Biochemist: A tyrosine on one of the target's strands sits in the middle of this site, offering both a ring to pack against and hydrogen bonding. The target is a YmaF family protein from Bacillota, possibly just one domain of it.

Its sequence is MAHTSLHVHDHTGLTTCNDEHCHIHPGVTTPPVPYGDNHYHEIIGQTTYQDGHYHSYRANTTLAAYLPNGYHTHYASFETSFADGHVHSIMGYVMPVKPEIE

The starting design, an 80-residue minibinder, is GRRPIRLLPPKLIKKSDDTVEIILRYIDKDGNERVEVFEVKVPDGLPVDGTSVNTFLIDNVIVVVVAVGPRIIDKIVINV

A model of the two together, with the target as the first chain:
């Protein structure tokens, strides 16, 4: 029987630098969304305000990739909303978590 | 620990068409710079030039994820 403890991952980072600027995408994921014997998270929010605008985003991570010693992480790769004539990409791995057993 | 561990930016060096070298650097709890070197084989069919290294400090643990996009090719956990 598989179950997912309540947890979130810090996804804070920089977007790609397009049109001579970049933004920070601050925050943590949603809590886990069960999927079979695994889970994913959503990354939802807005970038920092830079160069006179901001972008919004909403995307799913991959399923958990398990690491040694009970840690796991997720990959995400997506584009922000279109704003001020462009988009940015966000890609990478979220902060690993070692969930407590419940 | 006495002092917070501090991660320094890692280095990734292409060694060949199928191999990268990861240089992990951090300041330990005694204030000394530590350097650890890992050689990682990139599986056939994945581009060596697409390899990334992601390092994280969590409490007293350093987690290193070596990947090509969503494909993790090496996973290293170090207790510090």
């Amino acid at each position: 029987m598989a179950h997912t403890s309540l947890h979130v991952h810090d996804h804070t980072g920089l977007t790609t630098c397009n049109d001579e600027h970049c933004h920070i995408h601050p925050g943590v994921t949603t809590p886990p969304v069960p999927y079979g014997d695994n889970h994913y998270h959503e990354i939802i929010g807005q970038t920092t305000y830079q160069d006179g605008h901001y972008h919004s985003y909403r995307a799913n991570t991959t399923l958990a990739a398990y690491l040694p010693n009970g840690y796991h992480t997720h990959y995400a790769s997506f584009e922000t909303s279109f704003a001020d004539g462009h988009v940015h990409s966000i890609m990478g791995y979220v902060m690993p978590v070692k969930p407590e057993i419940e | 620990g006495r002092r917070p561990i501090r991660l320094l930016p890692p280095k990734l060096i292409k060694k060949s068409d199928d191999t990268v070298e990861i240089i992990l650097r951090y300041i330990d709890k005694d204030g000394n710079e530590r350097v650890e070197v890992f050689e990682v084989k990139v599986p056939d069919g994945l581009p060596v030039d697409g390899t990334s290294v992601n390092t994280f400090l969590i409490d007293n643990v350093i987690v290193v994820v070596v990947a090509v996009g969503p494909r993790i090719i090496d996973k290293i956990v170090i207790n510090v």

How do they meet?

Structural biologist: Every structure and binding outcome here comes from computation, with no measurement behind it. That tyrosine is the target's Tyr93, flanked by Leu67, Pro68, Tyr71, Tyr75 and a loop from Val94 to Pro96. The binder covers this largely hydrophobic surface with its fourth, fifth and sixth strands. Edits always refer to the binder, and each design is compared with the parent sequence, the best one so far.

Biochemist: What happens with A67L+P70K+I72N?

Structural biologist: Predicted affinity decreases sharply. In the parent sequence, the binder's Ala67 and Ile72 rest against the target's Tyr93, while Pro70, in a binder loop, lies on Tyr75 and makes a backbone hydrogen bond to Tyr93. The edited binder has no reliable placement. Added bulk, a looser loop or new polarity could each be responsible.

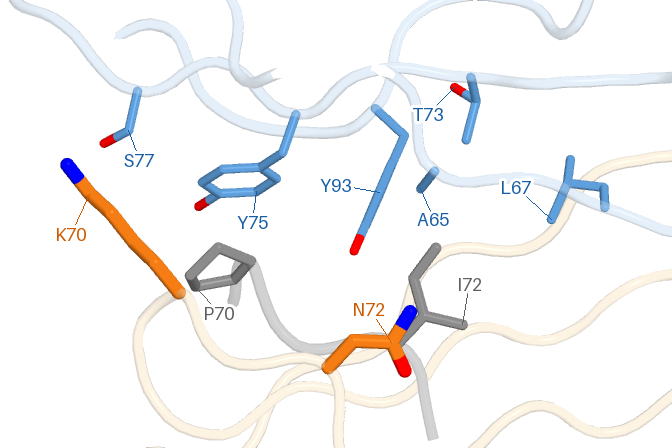
I72N and P70K near the target's Tyr75 and Tyr93, with old side chains gray, new ones orange and target residues blue. Dashes in these pictures mark polar contacts in a single prediction; only those that persist from model to model count as bonds in the text.

Biochemist: And P70V+I72H?

Structural biologist: This is also expected to be a much weaker binder, with no dependable pose. Valine stays hydrophobic beside the target's Tyr75 but lacks proline's backbone constraint, and histidine brings a polar ring to Tyr93. Ala67 is untouched, so disturbing the other two positions together is enough.

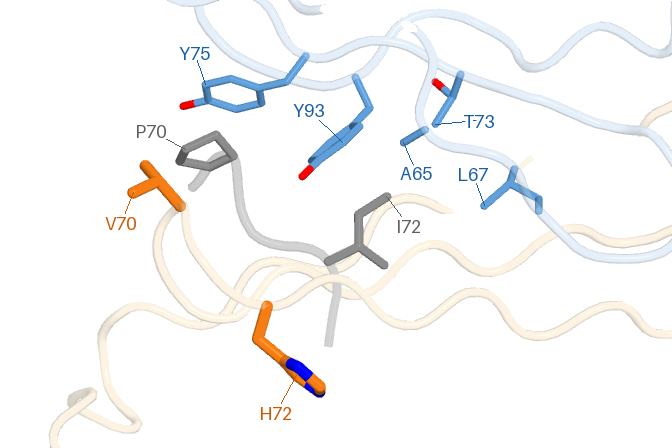
P70V and I72H with the target's Leu67, Tyr75 and Tyr93.

Biochemist: How about F56I+P70S?

Structural biologist: There is a large decrease in predicted affinity. The binder's Phe56, on strand four, normally spreads across the target's Tyr93, Val94, Met95 and Pro96. Isoleucine may be too compact for that, but serine also removes the proline ring from Tyr75. No clear complex emerges to separate the effects.

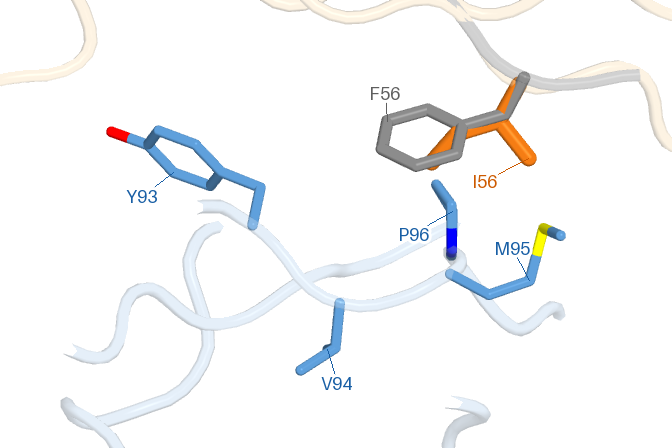
F56I beside target residues Tyr93 through Pro96.

Biochemist: What does F56A+N79Y do?

Structural biologist: It gives a far weaker predicted binder, whose position is uncertain. Alanine strips away the ring covering the target's Tyr93 to Pro96. The binder's Asn79, on strand six, has no consistent target contact to lose, so I suspect the missing ring, though the new tyrosine could contribute.

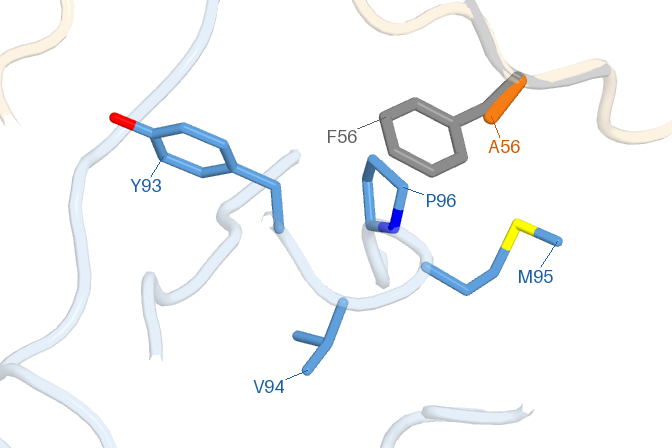
F56A with the target's Tyr93, Val94, Met95 and Pro96.

Biochemist: What about F56Q+V65H?

Structural biologist: Predicted affinity decreases steeply, and no convincing pose remains. The binder's Val65, on strand five, ordinarily touches the target's Leu67 and Tyr93, next to Phe56. Both replacements are polar, and burying them against this greasy patch probably costs hydration with little return.

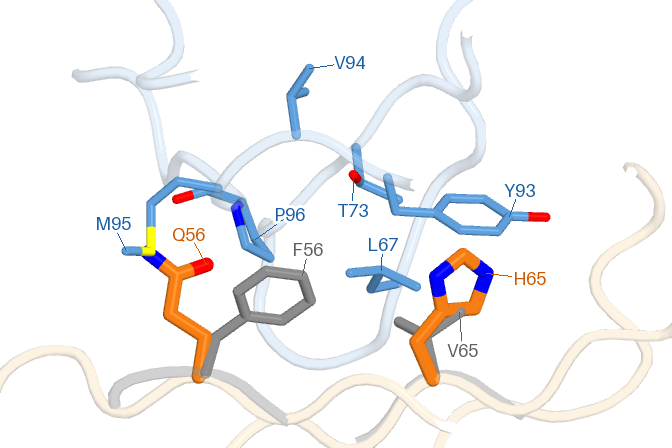
F56Q and V65H near the target's Leu67, Tyr93 and Pro96.

Biochemist: Where does N54W+G69I+V77N land?

Structural biologist: Far below the parent sequence in predicted affinity. Before the edits, the binder's Asn54 grazes the target's Tyr93, Gly69 hydrogen-bonds to it through the backbone, and Val77 leans on Pro68. Afterward, no pose can be trusted. Tryptophan might crowd the site, isoleucine might strain a loop suited to glycine, and asparagine offers Pro68 a less hydrophobic partner.

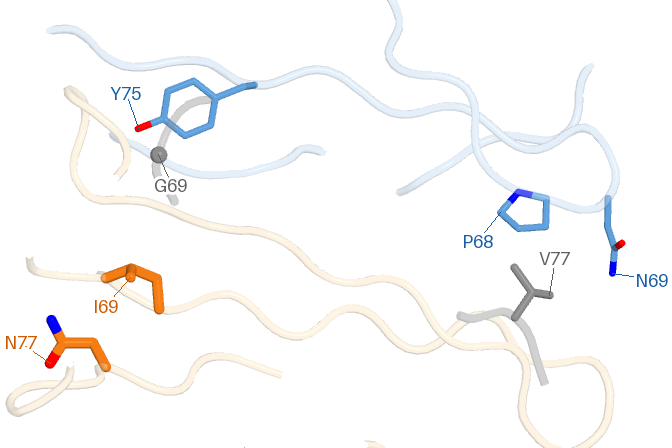
G69I and V77N with the target's Pro68, Asn69 and Tyr75.

Biochemist: And N54L+F56L?

Structural biologist: Expect a much weaker binder. Both new side chains on strand four are hydrophobic, yet the complex is no longer modelled with confidence. Since Asn54 only skims the target's Tyr93, the likelier problem is that leucine cannot reproduce the broad, flat face of Phe56. The pairing leaves that unproven.

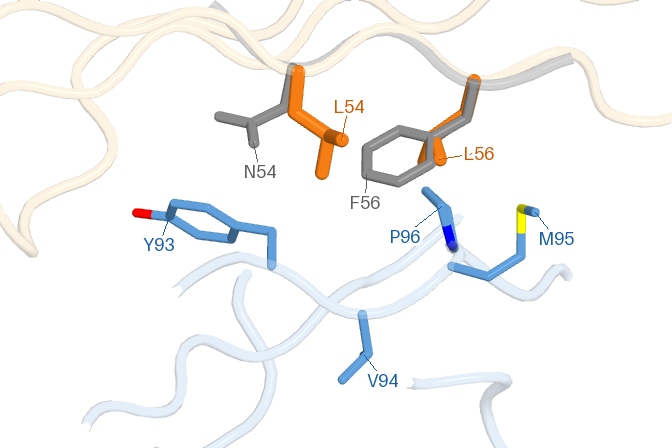
F56L and N54L alongside the target's Tyr93 through Pro96.

Biochemist: What happens with I58L+V61A?

Structural biologist: Predicted affinity increases, and this becomes the parent sequence. On strand four, Leu58 keeps isoleucine's contacts with the target's Tyr71 and Pro96 but drops Met95. On strand five, Ala61 gives up valine's contact with Tyr71, and the binder's Asp59 now settles against that ring. The reshaped side chains may let the loop between those strands sit better, though neither edit can claim the gain alone.

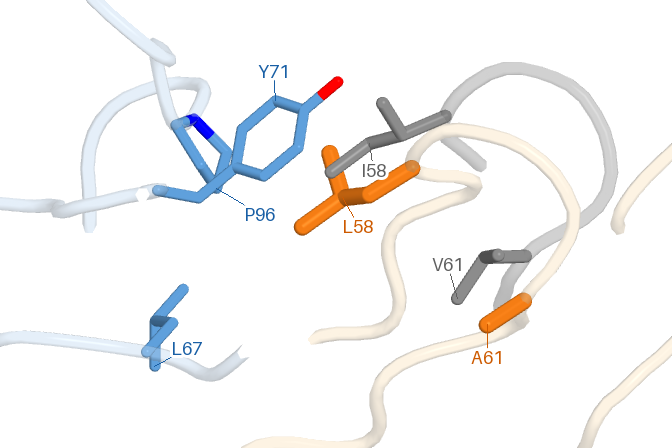
I58L and V61A with the target's Leu67, Tyr71 and Pro96.

Biochemist: From there, what about F56V+K75P?

Structural biologist: A large decrease in predicted affinity follows, with no well-defined complex. Valine shrinks the side chain that now covers the target's Met95 and Pro96. Proline removes the binder's Lys75, which touches Leu67 and hydrogen-bonds to the backbone of Tyr66. Lacking an amide hydrogen, it may also disrupt strand six.

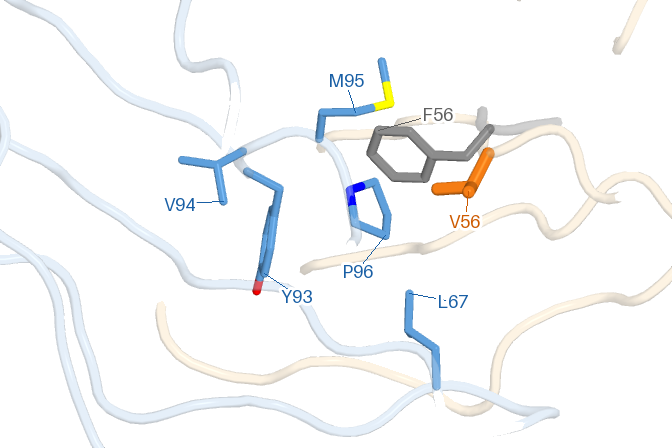
F56V near the target's Leu67, Met95 and Pro96.

Biochemist: How does F56W+V65L fare?

Structural biologist: It is expected to be a stronger binder, so both edits carry forward. Trp56 keeps the target's Met95 and Pro96 and also reaches Leu67 and Tyr93, while binder position 65 switches from Leu67 to Tyr93. Elsewhere, the binder's Asp59 gains a salt bridge to the target's Lys98, and Lys75 loses its packing against Leu67. The larger indole plausibly bridges the hydrophobic patch better, but leucine may share the credit.

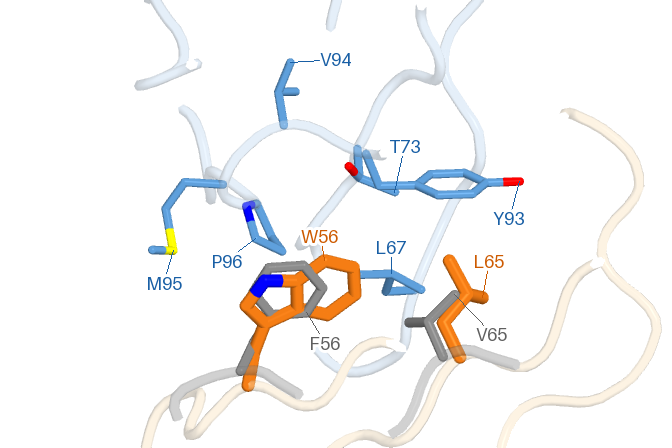
F56W and V65L among the target's Leu67, Tyr93, Met95 and Pro96.

Biochemist: And W56I+L65V+P70N?

Structural biologist: Predicted affinity decreases greatly. The binder gives up the indole spanning the target's Leu67 to Pro96 patch, shortens the side chain on Tyr93 and loses the proline on Tyr75. No credible pose survives. Val65 is compatible with the earlier parent sequences, which points toward the other two edits.

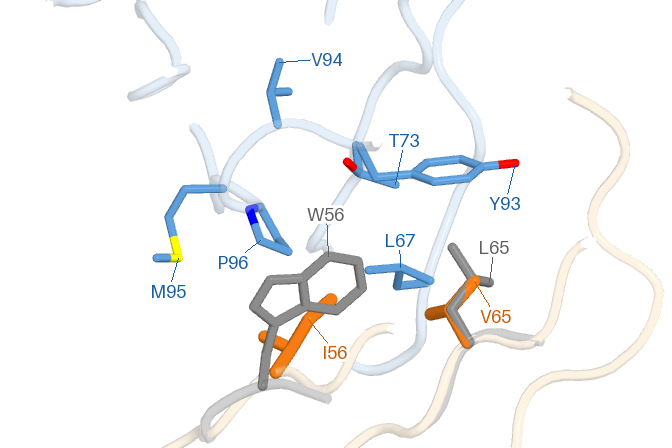
W56I and L65V near the target's Leu67, Tyr93 and Pro96.

Biochemist: What comes of L58Q+P70M+I72H?

Structural biologist: A far weaker binder is predicted, without a settled position on the target. Glutamine puts an amide where Leu58 meets the target's Tyr71 and Pro96, flexible methionine replaces the proline on Tyr75, and histidine replaces the isoleucine on Tyr93. Keeping Trp56 apparently cannot offset these changes around it.

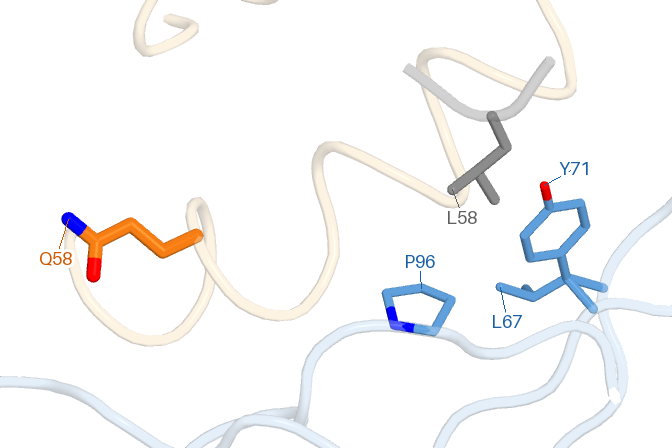
L58Q with the target's Leu67, Tyr71 and Pro96.

Biochemist: What about L58I+D59I+V63N?

Structural biologist: Predicted affinity decreases by a wide margin, and the binder adopts a different pose. Asp59's packing and hydrogen bond with the target's Tyr71 disappear, as does its salt bridge to Lys98. Ile59 lies instead on the target's Thr12, Gly13 and Leu14. Position 58 leaves Tyr71 and Pro96, and position 63 loses its light touch on Leu67 and Pro68. Ile58 fits the original site in the starting design, so the lost carboxylate or the polar Asn63 seems the likelier cause.

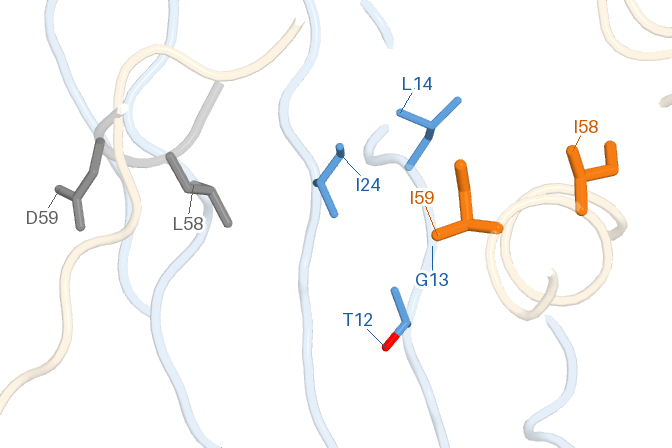
D59I and L58I with the target's Thr12, Gly13, Leu14 and Ile24.

Biochemist: How about S52E+N60D+A61V?

Structural biologist: Predicted affinity increases, making this the new parent sequence. None of the old residues has a persistent target contact. Now Asp60, in the binder's loop, hydrogen-bonds to the target's Asn69, Val61 brushes Pro68 and Asn69, and Glu52 just reaches Tyr75. The binder's Leu58 adds packing on Leu67 and a backbone hydrogen bond to Asn69, while Trp56 trades Met95 for Thr73. Better anchoring at Asn69 may explain the gain. Valine's return also suggests that alanine at 61 is not essential.

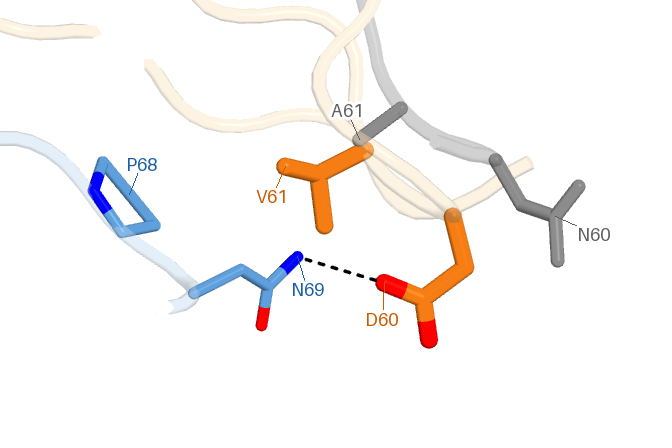
A61V and N60D beside the target's Pro68 and Asn69.

Biochemist: And E52M+D59I?

Structural biologist: That design is expected to be a much weaker binder, and its placement is unresolved. Glu52 has only a glancing contact with the target's Tyr75, whereas Asp59 nestles against Asn69 and Tyr71, hydrogen-bonds to Tyr71 and pairs with Lys98. Isoleucine can make neither polar interaction. Both designs containing D59I fare badly, which implicates it without isolating it.

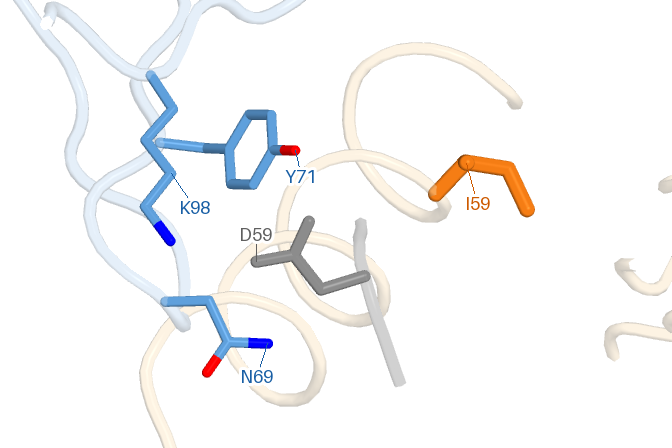
D59I with the target's Asn69, Tyr71 and Lys98.

Biochemist: What does W56I+P70F do?

Structural biologist: It brings a steep decrease in predicted affinity, leaving no reliable pose. Isoleucine is unlikely to span the target's Leu67, Thr73, Tyr93 and Pro96 as Trp56 does. Phenylalanine could in principle stack on Tyr75, but it cannot constrain the loop as proline does, and there is no sign that it compensates.

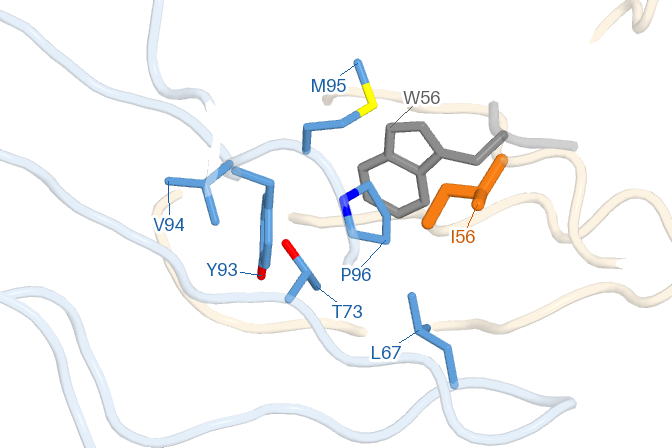
W56I near the target's Leu67, Thr73, Tyr93 and Pro96.

Biochemist: What happens with E52Q+R71S?

Structural biologist: Predicted affinity is essentially unchanged, so the parent sequence stays. Gln52 rests on the target's Tyr93 instead of skimming Tyr75, and the binder's Ser71, on strand six, grazes Tyr93 much as arginine does. Both positions seem peripheral, and removing their charges together makes little difference.

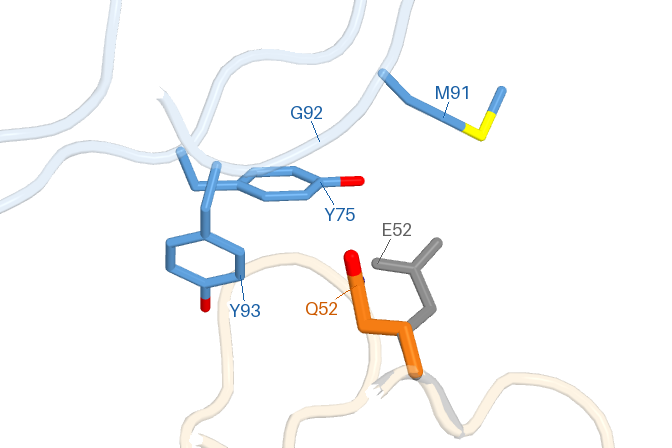
E52Q with the target's Tyr75, Met91, Gly92 and Tyr93.

Biochemist: Which design is best overall?

Structural biologist: The one carrying S52E+F56W+I58L+N60D+V65L, with position 61 back at valine. It is expected to be a far stronger binder than the starting design, and its interface is predicted with confidence.

Its sequence is GRRPIRLLPPKLIKKSDDTVEIILRYIDKDGNERVEVFEVKVPDGLPVDGTEVNTWLLDDVIVVLVAVGPRIIDKIVINV

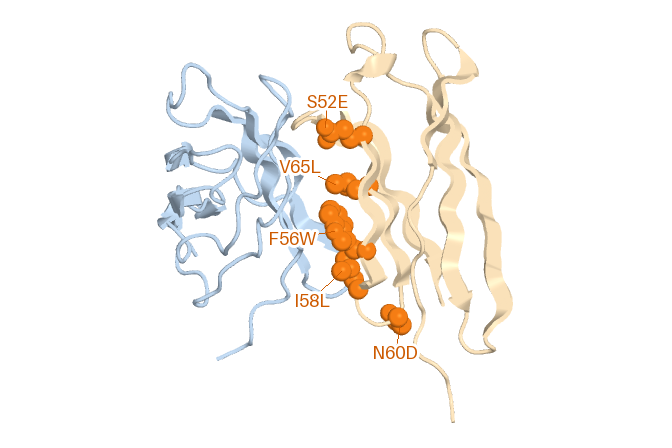
The whole final complex, with the target pale blue, the binder pale orange and side chains that differ from the start as orange spheres.

Biochemist: So what does this target want from a binder?

Structural biologist: The predictions favor a hydrophobic center with polar anchors at its edges. Binder position 56 suits a large aromatic, with tryptophan covering the target's Leu67, Thr73, Tyr93 and Pro96. Around it, aliphatic side chains fit: Leu58 against Leu67, Tyr71 and Pro96, Leu65 and Ala67 against Tyr93, and Val63 and Val77 against Pro68.

At one edge, they favor Asp59 for the target's Tyr71 and Lys98, and Asp60 for Asn69. Elsewhere, they favor keeping the binder's Gly69 and Pro70, which meet Tyr93 and Tyr75 respectively, and Lys75, which hydrogen-bonds to the backbone of Tyr66.

Because the edits come in groups, each preference is an inference. Still, the predictions argue against nonaromatic residues at 56, replacing Pro70, making position 59 hydrophobic, and putting polar side chains at 58, 63, 65, 72 or 77. Positions 52, 61 and 71 appear to leave the most room for variation.